The target is a WYL domain-containing protein from Oscillospiraceae. Its site is a helical face of hydrophobic and charged side chains, together with the neighbouring loops.

Target sequence: MSIRAKGRRRIIVGEKTYLWYVALDADSPYRMLHILSEDKRLILSCPLRIQPAYAISKGRLFQGKATNGCWNRYVLPFAIPDEISPKFVEKLILWATLEHNASPVHSSDAPV

The binder is a nanobody that starts as: EVQLVESGGGLVQAGGSLRLSCVASGITLSNAFMAWYRQPPGNERDWVATIFIGRTKYADSVKGRFTVSRDNAKNTLYLQMNSLEPEDTATYYCWDLDNDIWGQGTLVTVSS

Folding the sequences together gives this model.
Amino acid sequence: MSIRAKGRRRIIVGEKTYLWYVALDADSPYRMLHILSEDKRLILSCPLRIQPAYAISKGRLFQGKATNGCWNRYVLPFAIPDEISPKFVEKLILWATLEHNASPVHSSDAPV
Amino acid sequence: EVQLVESGGGLVQAGGSLRLSCVASGITLSNAFMAWYRQPPGNERDWVATIFIGRTKYADSVKGRFTVSRDNAKNTLYLQMNSLEPEDTATYYCWDLDNDIWGQGTLVTVSS
């Protein structure tokens, strides 16, 4: 009996199209949620069924800021459900594309 | 029980302004992951803006004209809409992404 990971699915979030899928990870014992923007600037992977929940960003853009394309890990401010739905994927993408508001002139701007 | 109630819609001439309100109960908006969507007549629901804590993101079609804000004392989310165009005619909804709760919507009609 052969069980294959589901194929890549398309979703429109905000004004852009993304691909997403859940697959077994070759390098870990976890199933992974993967999300890619069409321009490949946003690339996210989330291991499932772990605590604390986090996302790995491998793209060149995250939360409105350019990144170096290196592997970066961000703790999620919400839980990942046992079953991944398009609504959860939409929420995760909206979170990953949020931008900082203008800061006061004399305050630290370090992202969190 | 989480409830969201939108208000402030109405008829306005092109170039005008409106401020929509989304009053929440059952949650504290200061930490809520919230969005504004709109549904033009005969069309699907379109994303307008997202807010989480001090971070926002706007659809390109409304950037510079619409502003999301909140009043934590009144537990109310606002959408300030300036320089309204006929294409902004829609029913506007607020969405609590954490609880997957929508308000009933408020109709905005922009006449030319």
């Amino acid at each position: 009996m052969s069980i294959r990971a589901k194929g890549r699915r398309r979703i429109i979030v905000g004004e852009k199209t993304y691909l997403w899928y859940v697959a077994l990870d070759a390098d870990s014992p976890y199933r992974m949620l993967h999300i890619l923007s069409e321009d490949k600037r946003l690339i996210l992977s989330c291991p499932l069924r772990i605590q604390p929940a986090y996302a790995i960003s491998k793209g060149r853009l995250f939360q409105g800021k350019a990144t170096n394309g290196c592997w970066n890990r961000y703790v999620l401010p919400f839980a990942i459900p046992d079953e991944i739905s398009p609504k959860f994927v939409e929420k995760l993408i909206l979170w990953a594309t949020l931008e900082h508001n203008a800061s006061p002139v004399h305050s630290s701007d370090a992202p969190v | 029980e989480v409830q969201l109630v939108e208000s402030g819609g109405g008829l306005v001439q092109a170039g005008g302004s409106l401020r929509l309100s989304c009053v929440a109960s059952g949650i504290t908006l200061s930490n809520a992951f919230m969005a504004w969507y709109r549904q033009p007549p005969g069309n699907e629901r379109d994303w307008v803006a997202t807010i989480f804590i001090g971070r926002t993101k706007y659809a390109d079609s409304v950037k510079g004209r619409f502003t999301v804000s909140r009043d934590n004392a009144k537990n109310t989310l606002y959408l300030q809409m300036n320089s309204l165009e006929p294409e902004d005619t829609a029913t506007y909804y607020c969405w609590d992404l954490d609880n997957d709760i929508w308000g009933q919507g408020t109709l905005v009609t922009v006449s030319s």

Both chains are numbered sequentially, without an antibody numbering scheme. All structures and all gains or losses in binding are computed, and none has been checked by experiment. Each step alters the parent sequence, meaning the best design so far.

Step 1. Binder Thr50, in CDR2, rests against target Leu98. What does p.Thr50Ser do?

Result: Computed binding goes down sharply, and the variant cannot be placed reliably on the target. Serine keeps the hydroxyl but lacks threonine's methyl group, which probably helps fill the space beside target Leu98.

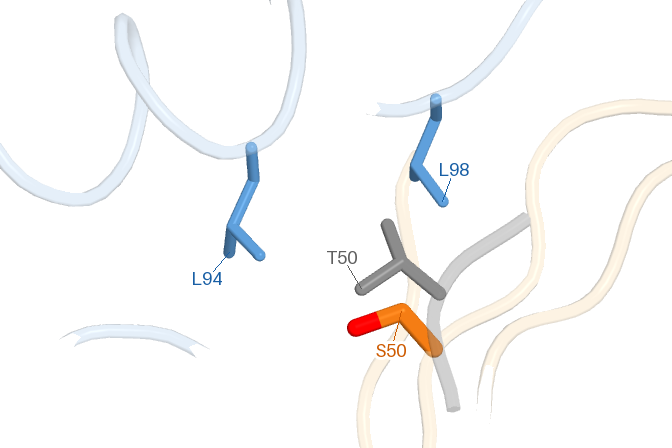
The substitution p.Thr50Ser near target Leu94 and Leu98, with the old side chain gray, the new one orange and target residues blue. The close-ups each come from a single predicted structure, whose polar contacts are dashed; the discussion ignores those that don't recur across predictions.

Step 2. In CDR1, binder Phe33 lies against target Phe78, Lys91, Leu94 and Trp95. How does p.Phe33Trp fare?

Result: The substitution is predicted to destabilize the complex severely, leaving no dependable binding geometry. Tryptophan is also aromatic, but its double ring may be too large for a patch that accommodates phenylalanine.

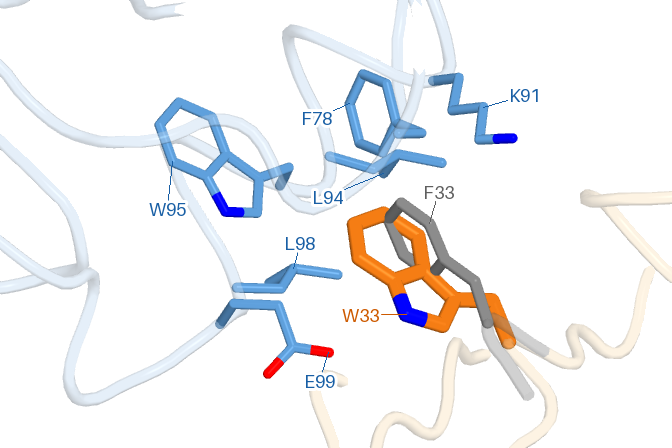
Binder p.Phe33Trp among target Phe78, Lys91, Leu94 and Trp95.

Step 3. Binder Ala59, in CDR2, touches target Glu15. What follows from p.Ala59Arg?

Result: The modelled interaction gets stronger, and Arg59 enters the parent sequence. The binder shifts on the target, with arginine lying against the same glutamate. Opposite charges plausibly help, although no salt bridge appears at this stage.

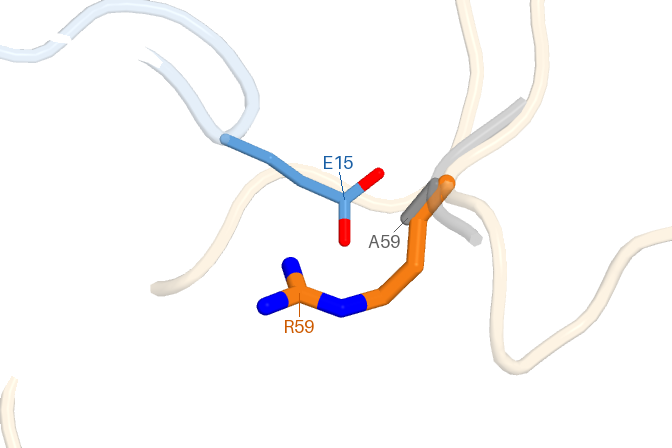
Binder p.Ala59Arg beside target Glu15.

Step 4. Binder Arg55, in CDR2, now hydrogen-bonds to target Gln63 and contacts Leu98, Glu99 and His100. What is the effect of p.Arg55Ser?

Result: The variant is predicted to bind better, so Ser55 is kept. The binder moves again, and serine sits against target His100, hydrogen-bonding to it and to the Glu99 backbone. Binder Phe52 also reaches target His100, and binder Leu97 gains a backbone hydrogen bond to target Lys91. Meanwhile, target Glu99 loses its backbone hydrogen bond with binder Thr56 and its packing and salt bridge with binder Lys57. A short polar side chain seems to let the loop settle well enough to repay those losses.

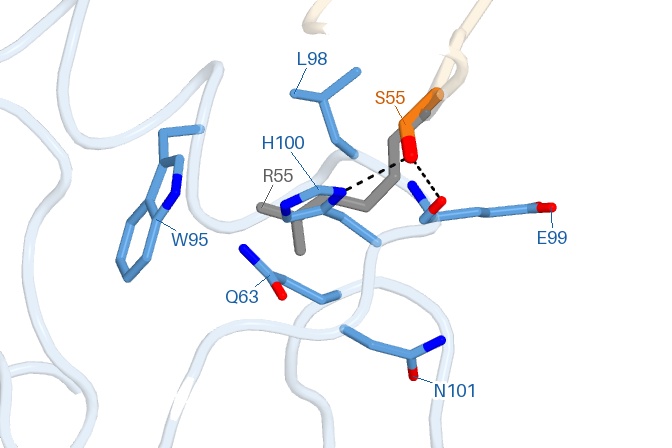
Binder p.Arg55Ser with target Gln63, Leu98, Glu99 and His100.

Step 5. In CDR3, binder Asp100 lies against target Lys87 and forms a salt bridge with it. What happens with p.Asp100Tyr?

Result: Computed binding goes down steeply, and no clear bound arrangement emerges. A bulky, neutral ring cannot make the salt bridge, so lost charge, crowding or both may be responsible.

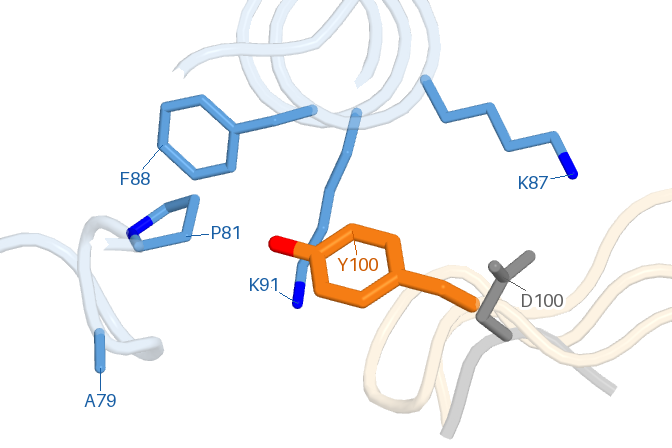
Binder p.Asp100Tyr near target Lys87, Phe88 and Lys91.

Step 6. Binder Phe33 currently touches target Leu98 as well as Phe78, Lys91, Leu94 and Trp95. How does the complex respond to p.Phe33Tyr?

Result: The modelled interaction gets much weaker, with the binder's placement uncertain. Tyrosine adds only a hydroxyl, suggesting that this largely nonpolar patch lacks either room or a hydrogen-bond partner for it.

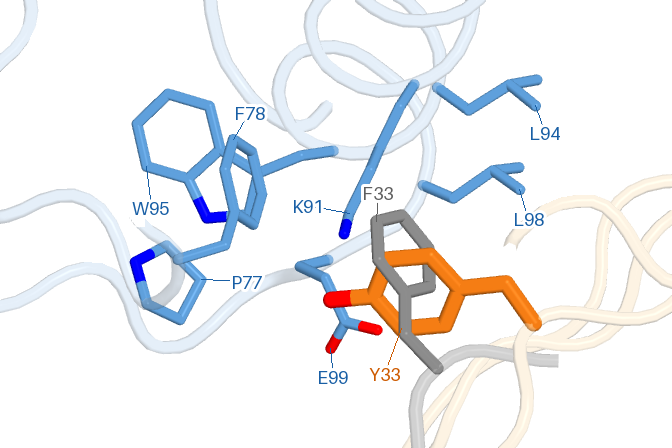
Binder p.Phe33Tyr amid target Phe78, Lys91, Leu94, Trp95 and Leu98.

Step 7. In CDR2, binder Ile53 only grazes target His100, and binder Tyr58 scarcely reaches target Glu15. What do p.Ile53Gln and p.Tyr58Phe do together?

Result: The pair is predicted to stabilize the complex, and both join the parent sequence. Gln53 lies against target His100 and hydrogen-bonds to it, while Phe58 makes no lasting contact. Target Leu98 gains contact with binder Ser55 and loses it with binder Phe33. The new hydrogen bond is a plausible contributor, but neither substitution is tested alone.

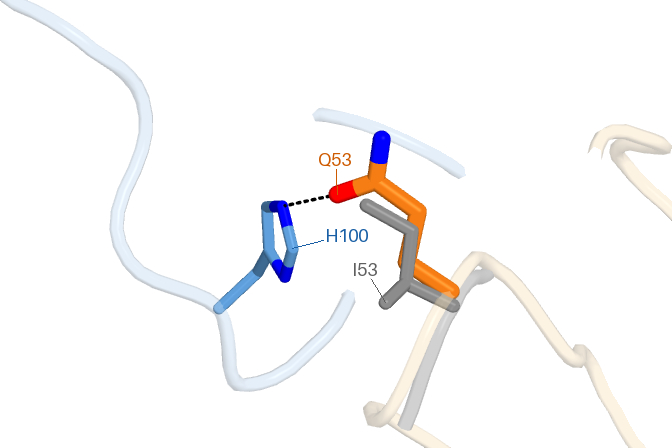
Binder p.Ile53Gln next to target His100.

Step 8. Binder Thr50 contacts target Leu98, while binder Phe52, also in CDR2, covers target Pro77, Trp95, Leu98 and His100. What comes of combining p.Thr50Phe and p.Phe52Tyr?

Result: This variant is predicted to bind far worse and has no trustworthy docked position. A ring at binder position 50 could crowd the interface, and a hydroxyl at 52 could be costly to bury. Their effects cannot be separated.

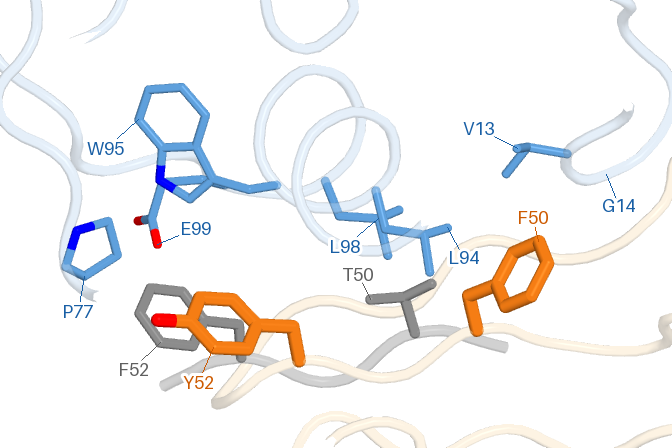
Binder p.Thr50Phe and p.Phe52Tyr with target Pro77, Leu94, Trp95 and Leu98.

Step 9. By now, binder Arg59 both touches target Glu15 and forms a salt bridge with it. What does the reversal p.Arg59Ala do?

Result: Computed binding goes down, so Arg59 stays. Alanine only brushes the glutamate and cannot pair with its charge. Together with step 3, this suggests that a long, positive side chain suits the position.

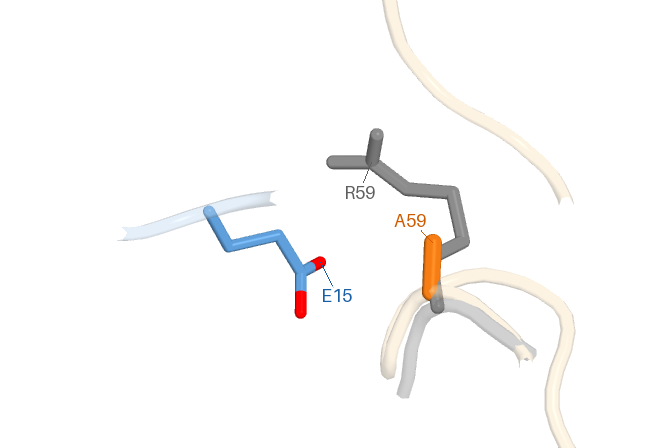
Binder p.Arg59Ala beside target Glu15.

Step 10. Binder Phe33 meets target Phe78, Lys91, Leu94 and Trp95. Binder Ser55 touches target Leu98 and hydrogen-bonds to His100 and the Glu99 backbone. How do p.Phe33Asp and p.Ser55Asn fare together?

Result: They are predicted to destabilize the complex greatly, and no reliable contacts can be assigned. Aspartate probably sacrifices the ring's packing while putting a charge among hydrophobic groups, but the asparagine may also contribute.

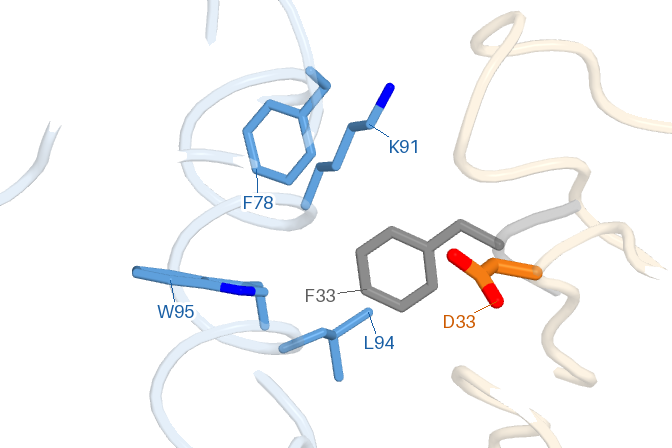
Binder p.Phe33Asp facing target Phe78, Lys91, Leu94 and Trp95.

Step 11. Binder Thr50 still sits against target Leu98. What is the effect of p.Thr50Gly?

Result: The modelled interaction gets far weaker, with no well-defined complex. Glycine removes the side chain and makes the backbone more flexible. As with serine, too little bulk beside target Leu98 is a likely cause.

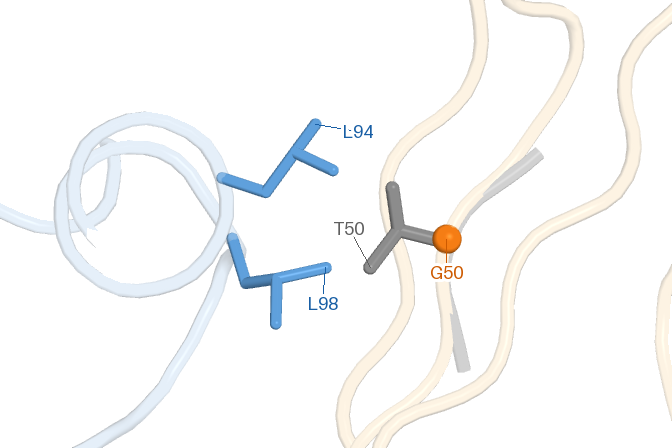
Binder p.Thr50Gly near target Leu94 and Leu98.

Step 12. Between them, binder Phe33 and Phe52 cover target Pro77, Phe78, Lys91, Leu94, Trp95, Leu98 and His100. What follows from p.Phe33Glu with p.Phe52Gln?

Result: Computed binding goes down a long way, and the binder's position becomes doubtful. Exchanging both rings for flexible polar chains presumably dismantles much of the hydrophobic core, though each substitution's share is unknown.

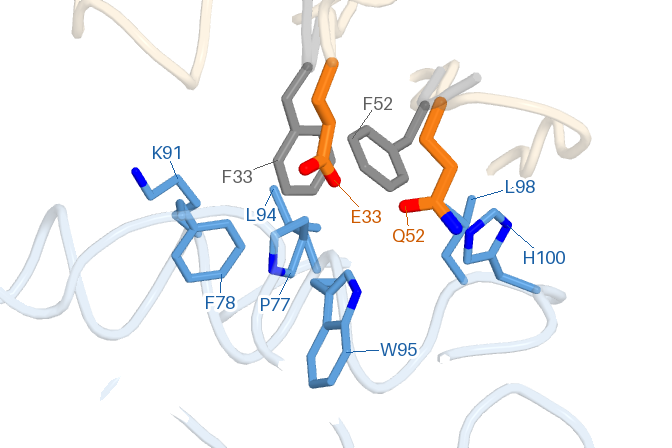
The p.Phe33Glu and p.Phe52Gln variant laid onto the parent's pose, with target Pro77, Phe78, Leu94, Trp95 and Leu98.

Step 13. Binder Ser55 contacts target Leu98 and His100, with hydrogen bonds to the histidine and the Glu99 backbone. What does p.Ser55Lys do?

Result: The variant is predicted to bind much worse. Lysine lies against target Leu98 and Glu99 but makes neither hydrogen bond, and binder Phe52 loses touch with target His100. Like the original arginine, it may be too long to let CDR2 fit closely.

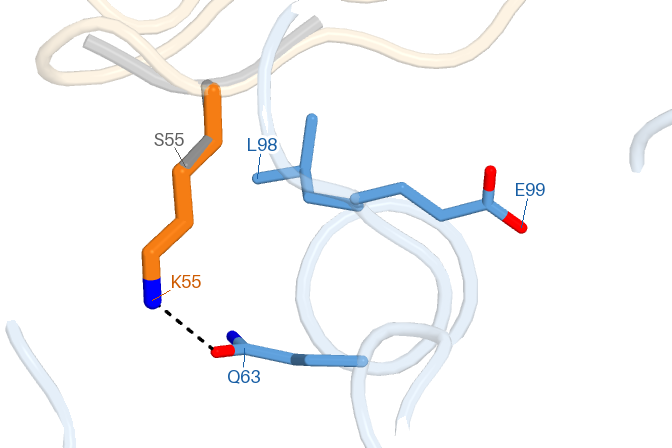
Binder p.Ser55Lys with target Gln63, Leu98 and Glu99, the old binder laid onto the new pose.

Step 14. In CDR3, binder Leu97 leans on target Lys91 and Leu94. How does the complex respond to p.Leu97Gln?

Result: The substitution is predicted to destabilize the complex markedly, and no convincing bound structure remains. A polar amide is probably a poor match for the target's leucine and the hydrocarbon stem of its lysine.

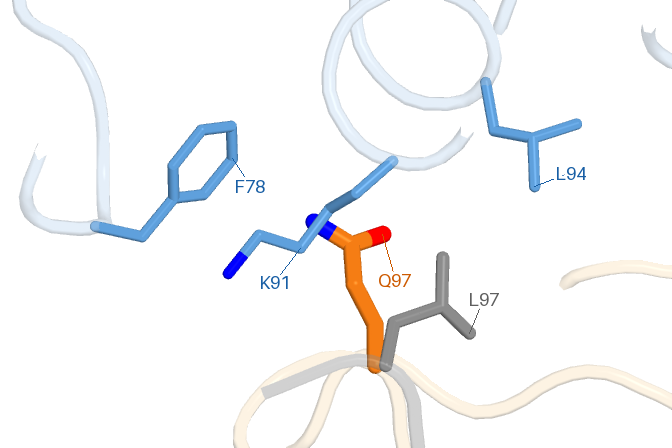
The p.Leu97Gln variant laid onto the parent's pose, near target Phe78, Lys91 and Leu94.

Step 15. Binder Phe33 rests on target Phe78, Lys91, Leu94 and Trp95, while binder Arg59 pairs with target Glu15. What happens with p.Phe33Tyr and p.Arg59Gln?

Result: The modelled interaction gets much weaker, and the binding mode is unresolved. Tyrosine alone had a large effect in step 6 and could account for this one. Any further cost of removing arginine's charge is not isolated.

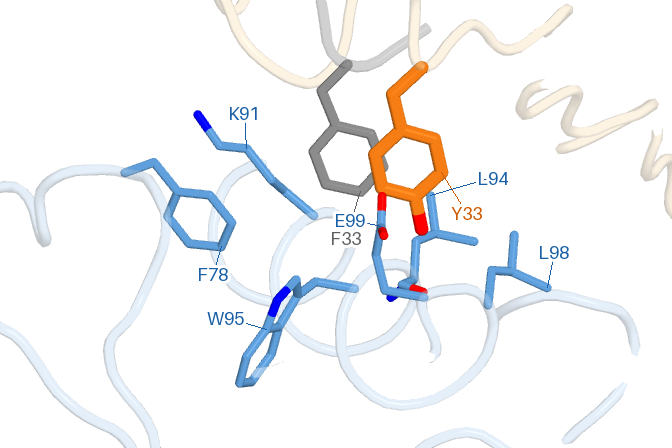
Binder p.Phe33Tyr with target Phe78, Lys91, Leu94 and Trp95.

Step 16. Binder Phe52 spans target Pro77, Trp95, Leu98 and His100. What comes of p.Phe52Ile?

Result: Computed binding goes down sharply. Of those target residues, isoleucine reaches only Leu98. Hydrophobic character alone appears insufficient without the ring's reach and flat face.

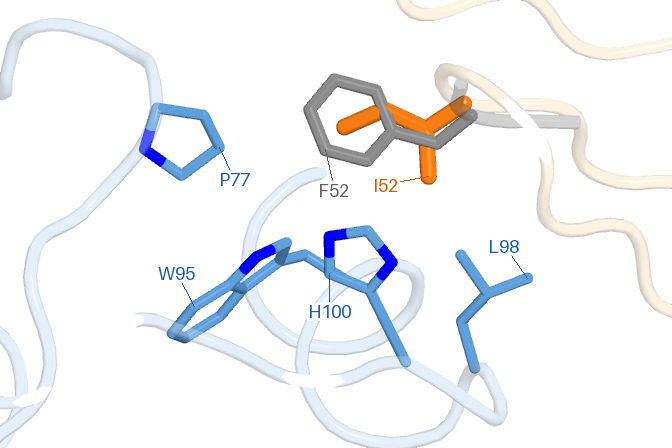
Binder p.Phe52Ile among target Pro77, Trp95, Leu98 and His100.

The best design overall is the parent sequence established in step 7, carrying p.Ile53Gln, p.Arg55Ser, p.Tyr58Phe and p.Ala59Arg. It is predicted to bind far better than the starting nanobody, and its interface is modelled with confidence.

Final sequence: EVQLVESGGGLVQAGGSLRLSCVASGITLSNAFMAWYRQPPGNERDWVATIFQGSTKFRDSVKGRFTVSRDNAKNTLYLQMNSLEPEDTATYYCWDLDNDIWGQGTLVTVSS

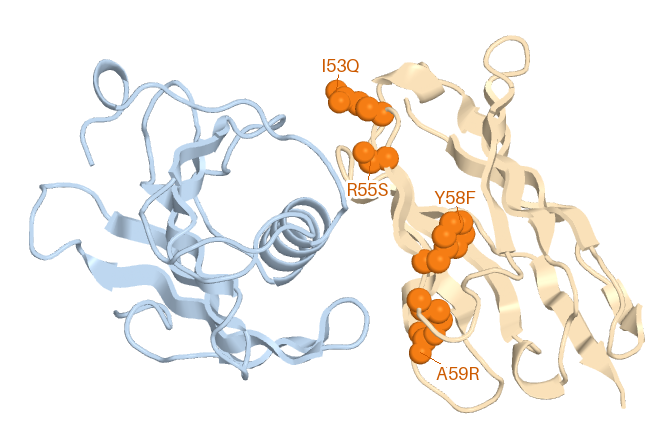
The whole final complex, with the target pale blue, the binder pale orange and side chains that differ from the start as orange spheres.

Against this target, the predictions favor a closely fitted hydrophobic core. Binder Phe33, Thr50, Phe52 and Leu97 cover the surface around target Phe78, Leu94, Trp95 and Leu98. Phenylalanine is preferred at 33 and 52, a compact branched side chain at 50 and a nonpolar one at 97.

Around that core, they favor matched polar partners: a small hydrogen-bonding serine at binder 55 for target Glu99 and His100, arginine at binder 59 for target Glu15, and aspartate at binder 100 for target Lys87. Binder Gln53 and Phe58 are supported only as a pair. Binder Tyr37 and Asp98 also meet target Glu90 and Lys91, respectively, but are untested.

The predictions argue against enlarging the ring or adding polarity at binder 33, trimming 50, giving up the ring at 52, making 97 polar, placing a long basic side chain at 55, or removing the charges at 59 and 100.